Biochemist: The target is the regulatory protein GntR HTH from Actinomycetes: MARLTDVNTFAPVVRSSVAAAVFEQILGRILDGSLDPGSALPSERALTLELGVTRQVVREALQRLDQLGLVEIRHGGGTRVLDYRDAAGLDLLPRLFRRADGSLDAEVVRSVMEMRQAVGADAAALCALRLADTAGLRRAVAEGAGRGHDLESVFWDLIVDGSQNICYRLSLNALRQAYAPAAALVADVLADEITAVRRYEDVIAAIEARDPERARAAAGELLGLGTAAITAFLEGR

The starting minibinder is: SKMARVVALLKDLIRARFPDPDEQQSAFDALDAFLADNPDPDPFEAAFFYFFENGDSSVENQQQVLDIIDSDKD

Co-folded model of the target and the binder:
């Protein structure tokens, strides 16, 4: 909670909430197709009037949209809507999970699970080539069995880091950020995978054997449990 | 019903999270709009909406919702 005090020092204020609201409205119109790729947004002046905000607030929102690859701010003051499929990165994922009506987008969820399985399996295969010491993985399994939910989190941190692939590390970060507000809810859906201790042991054994294709297959089977669980959850709706 | 119990809990979470009356009413309105736009929604999906919309990352709050959803005795 922030408030201005009489000691004449600056206190934090929640001023960015107005710019965040403008950002969310324009983003929603882009994602639901109301604002077509290639079209021009209304001028900043028109947006200021239509939204009831200052030009600075509009500029701030447009700069955020530009950073995400949703618009292009042009010389001469025009702003063009982009096709986000051509220009956006994985940092858009948190905004793609929900349709305009707030419901889950099953196709996006499935796409995320497919990428997770492909990346995770290859990261395990790279560990078989690159990770010298599996003691951390063995500890994660031993400490996680039957207690808490740290097994999955610690295990995949170690696999991704052991793969020595910066893109895999950034991909894991992006996936976690995408579902972070509901991490415990997601963990419940994925319980069969998270608790499959023997499957984690199979991955570790393949890494210790220095067998990348065995590691890939074992990790694919482990992550496949989560893919199956999410698919059943989405189909049961 | 599970859905009614989940919605009641989500409203209690809104009251606790947004003590400012204007922010609280905005959060209620958003939840009510979601429920109107999604007739007969899955209780799990209503929970996802609440946590994403309001940025509530509390594991304890999520567990309270899960206790209702995973209950075999409604």
């Amino acid at each position: 909670m922030a408030r201005l005090t009489d000691v004449n020092t600056f206190a934090p204020v929640v001023r960015s909430s107005v710019a965040a609201a403008v950002f969310e409205q324009i983003l929603g119109r882009i994602l639901d197709g109301s604002l077509d790729p290639g079209s021009a947004l209304p001028s900043e002046r028109a947006l200021t009037l239509e939204l009831g905000v200052t030009r600075q607030v509009v500029r701030e929102a447009l700069q955020r949209l530009d950073q995400l690859g949703l618009v292009e701010i042009r010389h001469g003051g025009g702003t063009r809507v982009l096709d986000y499929r051509d220009a956006a990165g994985l940092d858009l994922l948190p905004r793609l999970f929900r349709r305009a009506d707030g419901s889950l987008d099953a196709e996006v969820v499935r796409s995320v699970m497919e990428m997770r399985q492909a990346v995770g399996a290859d990261a395990a295969a790279l560990c078989a080539l690159r990770l010298a010491d599996t003691a951390g993985l063995r500890r994660a399994v031993a400490e996680g069995a039957g207690r808490g939910h740290d097994l999955e989190s610690v295990f995949w941190d170690l696999i991704v880091d052991g793969s020595q692939n910066i893109c895999y590390r950034l991909s894991l970060n992006a996936l976690r950020q995408a579902y972070a507000p509901a991490a415990a809810l997601v963990a419940d859906v994925l319980a069969d995978e998270i608790t499959a201790v023997r499957r984690y042991e199979d991955v570790i054994a393949a890494i210790e054997a220095r067998d990348p294709e065995r590691a890939r297959a074992a990790a694919g089977e482990l992550l496949g449990l989560g893919t199956a669980a999410i698919t059943a959850f989405l189909e049961g709706r | 019903s599970k859905m009614a119990r989940v919605v009641a809990l989500l409203k209690d979470l809104i009251r606790a999270r947004f003590p400012d009356p204007d922010e609280q009413q905005s959060a209620f309105d958003a939840l009510d709009a979601f429920l109107a736009d999604n007739p007969d929604p899955d209780p799990f999906e209503a929970a996802f909406f609440y946590f994403f919309e309001n940025g509530d990352s509390s594991v304890e709050n999520q567990q309270q919702v899960l206790d209702i959803i995973d209950s075999d005795k409604d």

All structures here, and all verdicts on binding, are computed rather than measured.

The first candidate is Asp37→His/Phe48→Ile. In the binder, Asp37 on helix 2 has no steady target contact, while Phe48 on helix 3 rests against target Ala182, Leu185 and Val186. Does the pair damage the interface?

Structural biologist: No, predicted binding holds. His37 also finds no steady partner, and Ile48 sits against target Leu104 and Leu185, so a smaller hydrophobic side chain seems adequate. The start remains the best design so far.

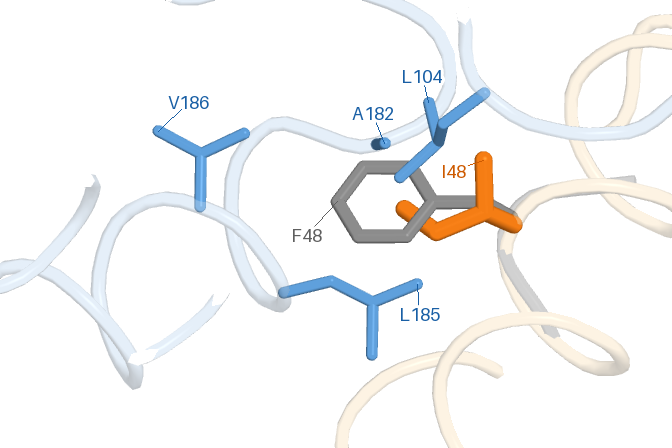
Phe48→Ile beside target Leu104, Ala182, Leu185 and Val186, with the old side chain gray, the new one orange and target residues blue. Here and below, any dashes link polar atoms that lie close in one sampled model; only those that persist from model to model count as bonds in the text.

Biochemist: Binder Phe52, on helix 3, touches target Arg98, Tyr179, Pro181 and Ala182. Does Phe52→Val do anything to binding?

Structural biologist: Not really, it is predicted to be neutral and isn't kept. Valine only grazes target Arg98, Pro181 and Ala182, and binder Ala47 and Phe48 lose some packing. The contacts don't explain why this costs so little.

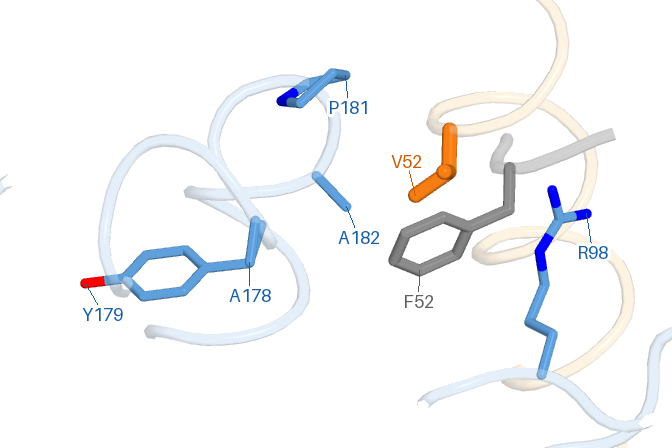
Phe52→Val beside target Arg98, Tyr179, Pro181 and Ala182.

Biochemist: Binder Asp37 lacks a steady partner, and loop residue Asp42 just brushes target Phe233 and Arg237. Is Asp37→Leu/Asp42→Asn likely to reinforce the interaction?

Structural biologist: Yes, the modelled interaction is reinforced, and both edits carry forward. Leu37 meets target Asp101 and Asn42 stays peripheral, although binder Glu45 loses its hydrogen bond to the target's Leu104 backbone. Added packing or less negative charge near Asp101 may help, but neither edit is tested alone.

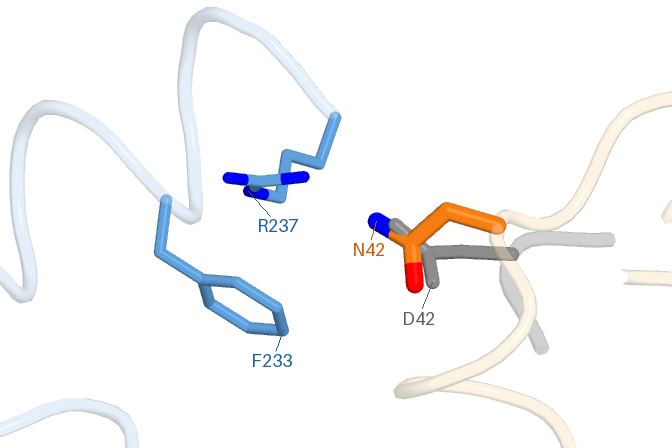
Asp42→Asn beside target Phe233 and Arg237.

Biochemist: Phe52→Gln replaces the ring lying against target Arg98, Tyr179, Pro181 and Ala182. Is this candidate expected to bind less or more avidly than the best design so far?

Structural biologist: Less avidly, by prediction, so Phe52 stays. Glutamine hydrogen-bonds to target Arg98 and the Pro94 backbone, but gives up the other three contacts. A polar amide probably suits that largely nonpolar patch poorly.

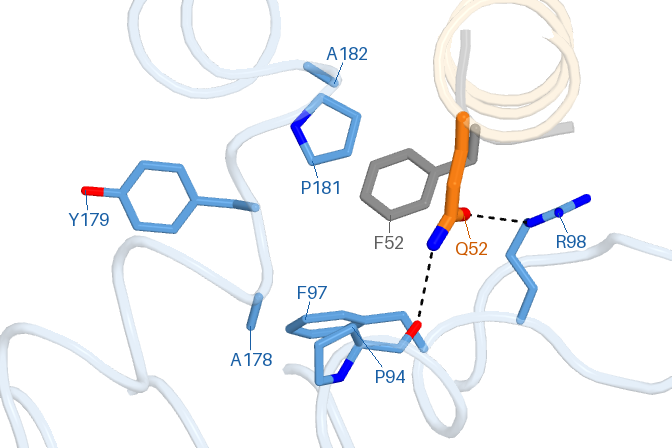
Phe52→Gln beside target Pro94, Arg98, Tyr179, Pro181 and Ala182.

Biochemist: Asn42→Arg/Phe52→Leu changes that same ring and the loop residue skimming target Phe233 and Arg237. Does it reduce binding?

Structural biologist: Yes, predicted binding falls sharply, and the pair is dropped. The binder can't be placed reliably, so there are no contacts to explain the loss or assign it to either edit.

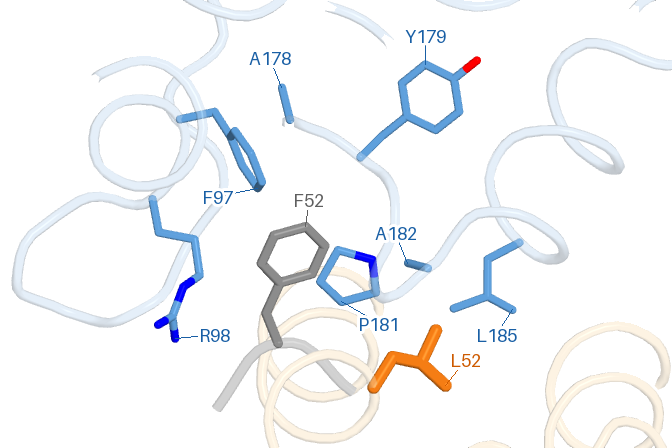
Phe52→Leu, overlaid on the earlier design's pose, beside target Arg98, Tyr179, Pro181 and Ala182.

Biochemist: Binder Asp70, on helix 4, lies near another negative charge, target Asp188. Does Asp70→Lys harm the interface?

Structural biologist: No, computed binding is about the same, and the edit isn't kept. Lys70 lies against Asp188 and forms a salt bridge. Perhaps the cost of desolvating and ordering a flexible lysine offsets the attraction.

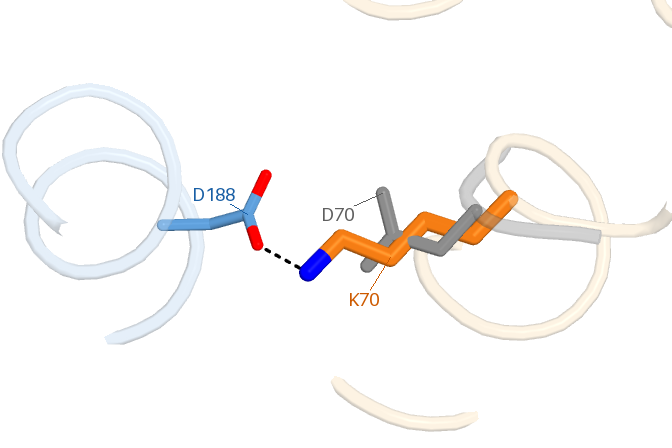
Asp70→Lys beside target Asp188.

Biochemist: Binder Gln62, also on helix 4, hydrogen-bonds to the target backbone at Pro181, Ala184 and Leu185. Does Gln62→Tyr affect binding?

Structural biologist: Yes, it greatly weakens predicted binding and leaves no trustworthy pose, so Gln62 stays. Glutamine's amide both donates and accepts hydrogen bonds in a compact arrangement that a bulky tyrosine probably can't reproduce.

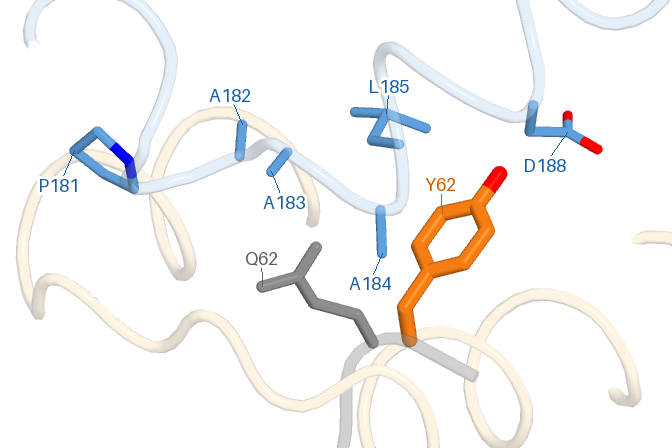
Gln62→Tyr beside target Pro181 through Leu185.

Biochemist: Binder Ala47 on helix 3 touches target Leu185, and the binder's loop residue Asp56 grazes target Pro181. Is Ala47→Ile/Asp56→Tyr likely to strengthen the interaction?

Structural biologist: No, the modelled interaction is severely undermined, and neither edit is kept. Both add bulk, so crowding is plausible, but without a dependable pose the cause stays open.

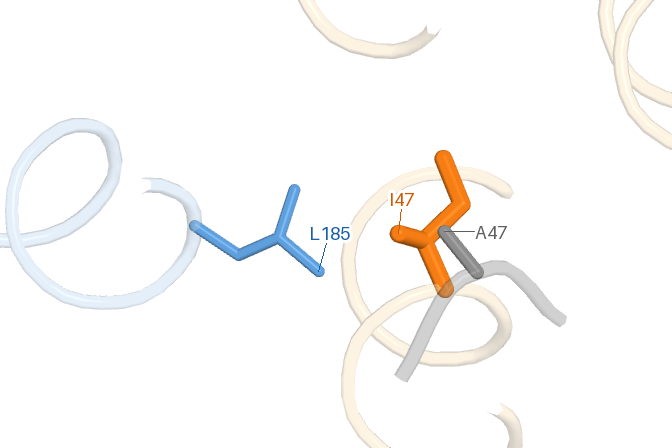
Ala47→Ile, overlaid on the earlier design's pose, beside target Leu185.

Biochemist: Asp70→His replaces the acid facing target Asp188. Should we expect less or more avid binding?

Structural biologist: More avid binding is predicted, making this the best design so far. His70 rests on Asp188 and hydrogen-bonds to it. Lysine also removes the repulsion, without a gain, so the fit of histidine's ring probably matters too.

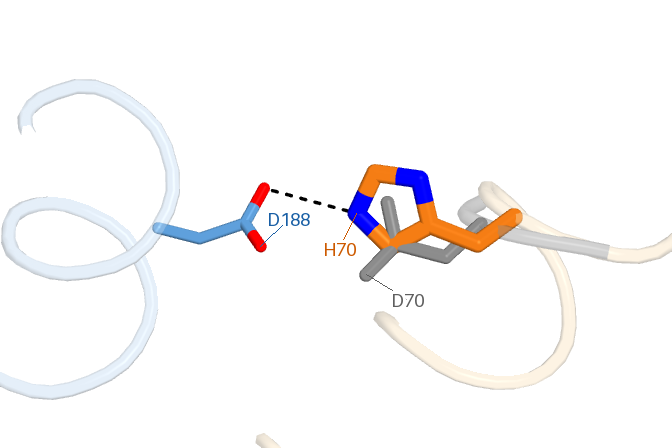
Asp70→His beside target Asp188.

Biochemist: On binder helix 3, Phe44 contacts target Leu185, Asp188, Val189 and Phe233, while Glu53 forms a salt bridge with target Arg98. Does Phe44→Leu/Glu53→Arg reduce binding?

Structural biologist: No, predicted binding holds, though the pair isn't adopted. Leu44 retains Leu185 and Phe233, and Arg53 hardly reaches Arg98. Binder Phe48 and Phe52 pick up target Val189 and Leu104 respectively, which may compensate.

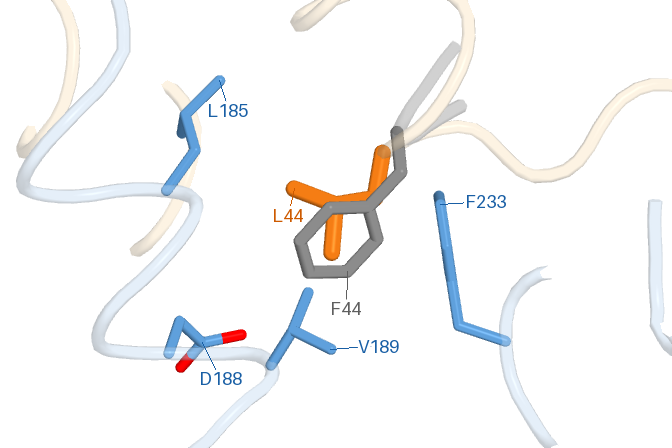
Phe44→Leu beside target Leu185, Asp188, Val189 and Phe233.

Biochemist: On the same helix, Glu45 pairs with target Arg237, and Phe48 touches target Leu104, Ala182 and Val186. Does Glu45→Tyr/Phe48→His damage the interface?

Structural biologist: Yes, computed binding suffers, so both are set aside. Tyr45 meets target Leu104 and Phe233, and His48 meets target Arg98 and Leu104. Losing the salt bridge, putting a polar ring on a hydrophobic surface, or both could be responsible.

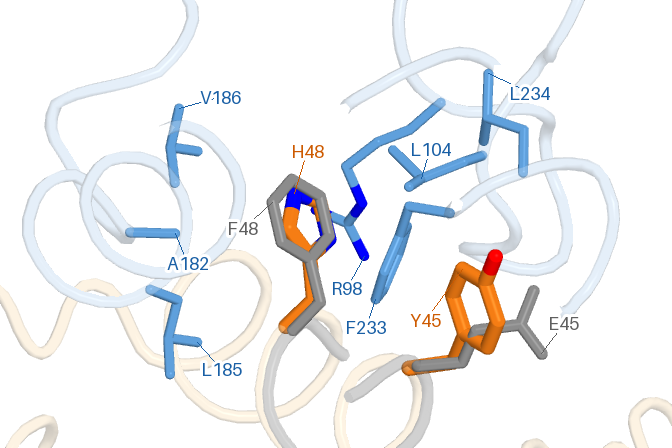
Glu45→Tyr/Phe48→His beside target Arg98, Leu104, Ala182, Val186 and Phe233.

Biochemist: On binder helix 2, Phe34 covers Gly102 and Leu37 touches Asp101, both in a target loop. Does Phe34→Asp/Leu37→Gly change binding at all?

Structural biologist: Yes, it weakens predicted binding and is dropped. Asp34 gains a salt bridge to target Arg98, but Gly37 scarcely touches Asp101, and binder Asn38 loses its hydrogen bond there. Reduced packing may outweigh the new bridge, and glycine can also loosen a helix.

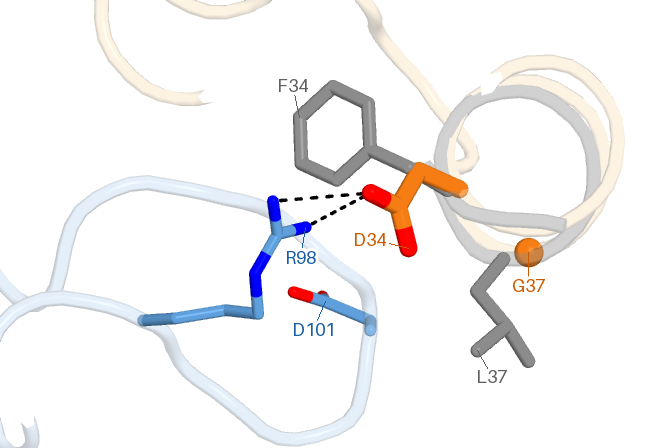
Phe34→Asp/Leu37→Gly, with the old binder overlaid on the new pose, beside target Arg98 and Asp101.

Biochemist: Glu53→Arg/Gln62→Ile changes the partner of target Arg98 and the amide bonded to the target backbone around Ala184. Is the interaction likely to be reinforced?

Structural biologist: No, it is predicted to be badly undermined, with no reliable placement, and neither edit stays. Arg53 is tolerated alongside Leu44, so suspicion falls on Ile62, whose side chain cannot hydrogen-bond.

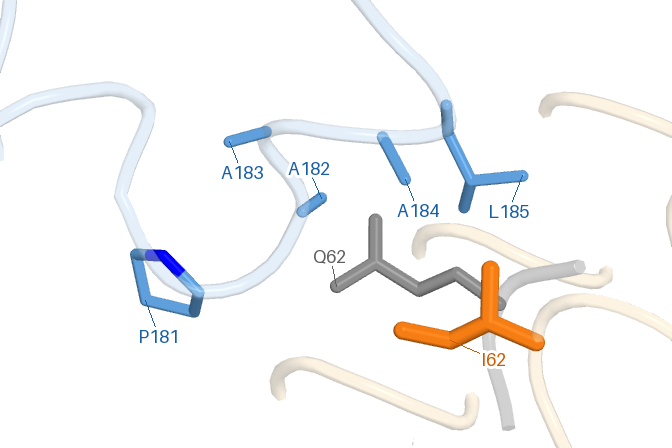
Gln62→Ile beside target Pro181 through Leu185.

Biochemist: Binder Phe34 lies on target Gly102, and Asn42 now leans on target Arg237. Is Phe34→Thr/Asn42→Asp expected to bind less or more avidly?

Structural biologist: Less avidly in the prediction, so it isn't kept. Thr34 only brushes target Arg98, Asp42 has no steady partner, and binder Leu37 and Asn38 let go of target Asp101. Both candidates lacking Phe34 lose contacts there, suggesting its ring helps seat that loop, though neither isolates it.

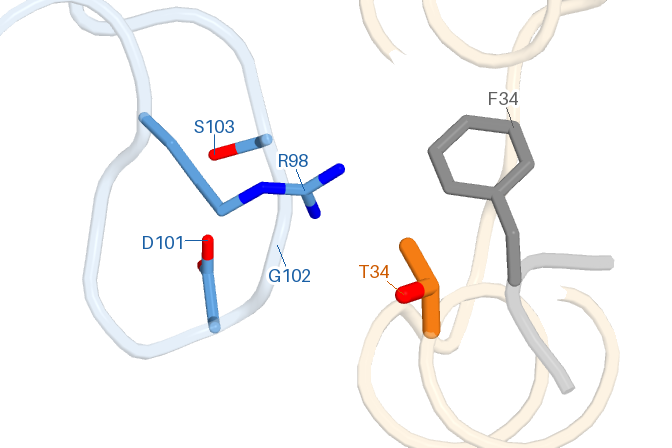
Phe34→Thr beside target Arg98, Asp101, Gly102 and Ser103.

Biochemist: Asn38, in a binder loop, hydrogen-bonds to the target's Asp101 backbone, and Leu66 on binder helix 4 contacts target Leu185 and Asp188. Does Asn38→Arg/Leu66→Phe reduce binding?

Structural biologist: Yes, computed binding drops steeply, and the pair is discarded. No dependable pose emerges, so a lost hydrogen bond and crowding by the ring are only possibilities.

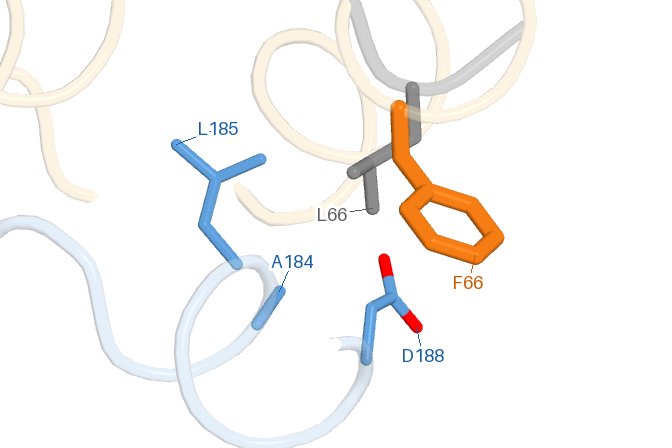
Leu66→Phe beside target Ala184, Leu185 and Asp188.

Biochemist: Glu53→Gln neutralizes the side chain paired with target Arg98. Does that hurt the interface?

Structural biologist: No, binding is expected to hold. Gln53 hydrogen-bonds to Arg98, again suggesting the salt bridge is dispensable. With no gain, Glu53 stays.

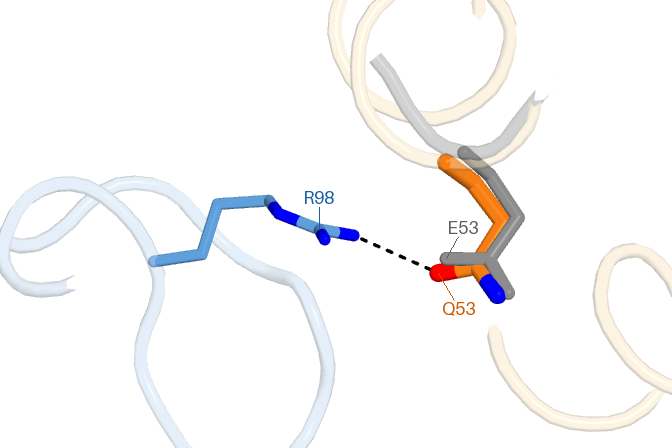
Glu53→Gln beside target Arg98.

Biochemist: Binder Asn42 touches target Arg237, and binder Phe44 contacts target Leu185, Asp188, Val189 and Phe233. Does Asn42→Arg/Phe44→Met do anything to binding?

Structural biologist: Yes, it greatly strengthens predicted binding, and both edits carry forward. Arg42 lies along target Phe233, Gly236 and Arg237 and hydrogen-bonds to the Phe233 backbone. Met44 keeps Leu185 and Phe233, while binder Phe48, Phe51 and Phe52 gain packing. Arginine's reach and methionine's flexibility may let helix 3 settle better, though their contributions can't be separated. Given its poor showing with Leu52, Arg42 is no guarantee.

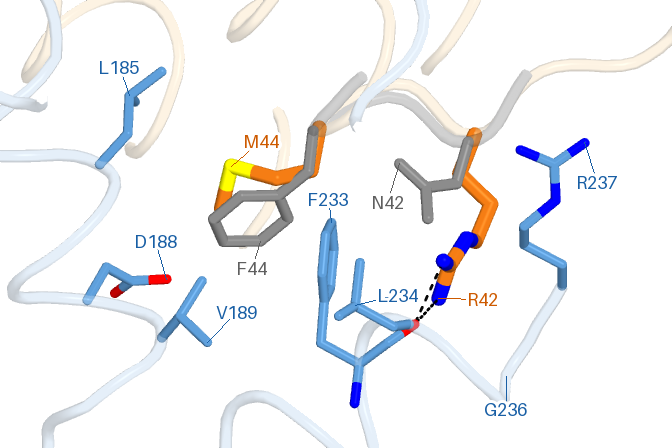
Asn42→Arg/Phe44→Met beside target Leu185, Phe233, Gly236 and Arg237.

Biochemist: Binder Glu45 pairs with target Arg237, and binder Phe52 now touches target Arg98, Leu104, Tyr179, Pro181 and Ala182. Is Glu45→Leu/Phe52→Trp likely to reinforce the interaction?

Structural biologist: No, the modelled interaction is much weaker, and neither edit is kept. Tryptophan may be too large, or the lost salt bridge may matter, but the placement is too uncertain to tell.

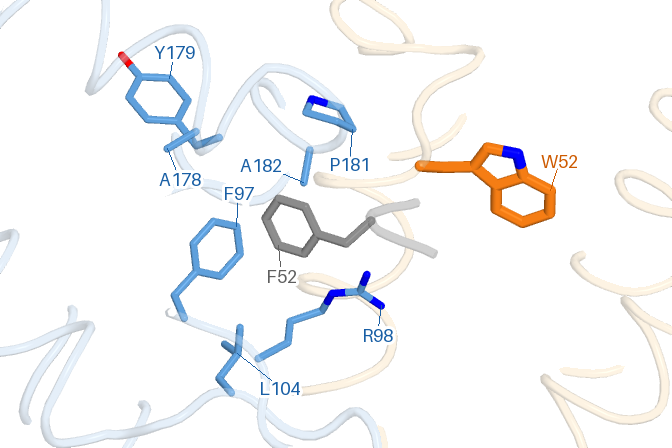
Phe52→Trp, overlaid on the earlier design's pose, beside target Arg98, Leu104, Tyr179, Pro181 and Ala182.

Biochemist: Which design ranks highest overall?

Structural biologist: The one carrying Asp37→Leu/Asp42→Arg/Phe44→Met/Asp70→His, which is predicted to bind far better than the start and has a confidently modelled interface: SKMARVVALLKDLIRARFPDPDEQQSAFDALDAFLALNPDPRPMEAAFFYFFENGDSSVENQQQVLDIIHSDKD

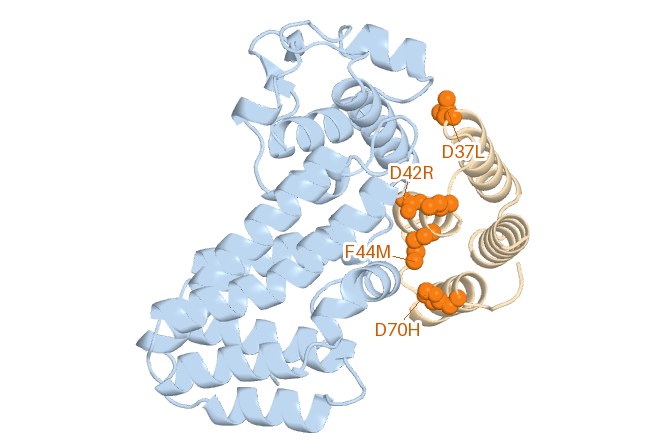
The whole final complex, with the target pale blue, the binder pale orange and side chains that differ from the start as orange spheres.

Biochemist: What does this target want from a binder?

Structural biologist: The predictions favor a hydrophobic face, here binder Met44, Phe48, Phe51, Phe52 and Leu66, over the target surface around Leu104, Ala182, Leu185 and Phe233. Beside it they favor glutamine at binder position 62, bonding to the target backbone. At the edges, they favor binder Phe34, Leu37 and Asn38 against the target's Asp101 and Gly102, histidine at 70 facing target Asp188, and arginine at 42, together with Met44, reaching target Phe233. Binder Glu45 pairs with target Arg237, whereas the charge at binder position 53 seems optional.

They disfavor replacing Gln62 with a bulky or nonpolar side chain, or putting glutamine at 52. Paired edits also caution, less conclusively, against trimming positions 34 and 37, making 48 polar, or enlarging 47, 52 or 66. Smaller hydrophobic residues are sometimes tolerated on helix 3, and a new salt bridge or hydrogen bond alone doesn't ensure better predicted binding.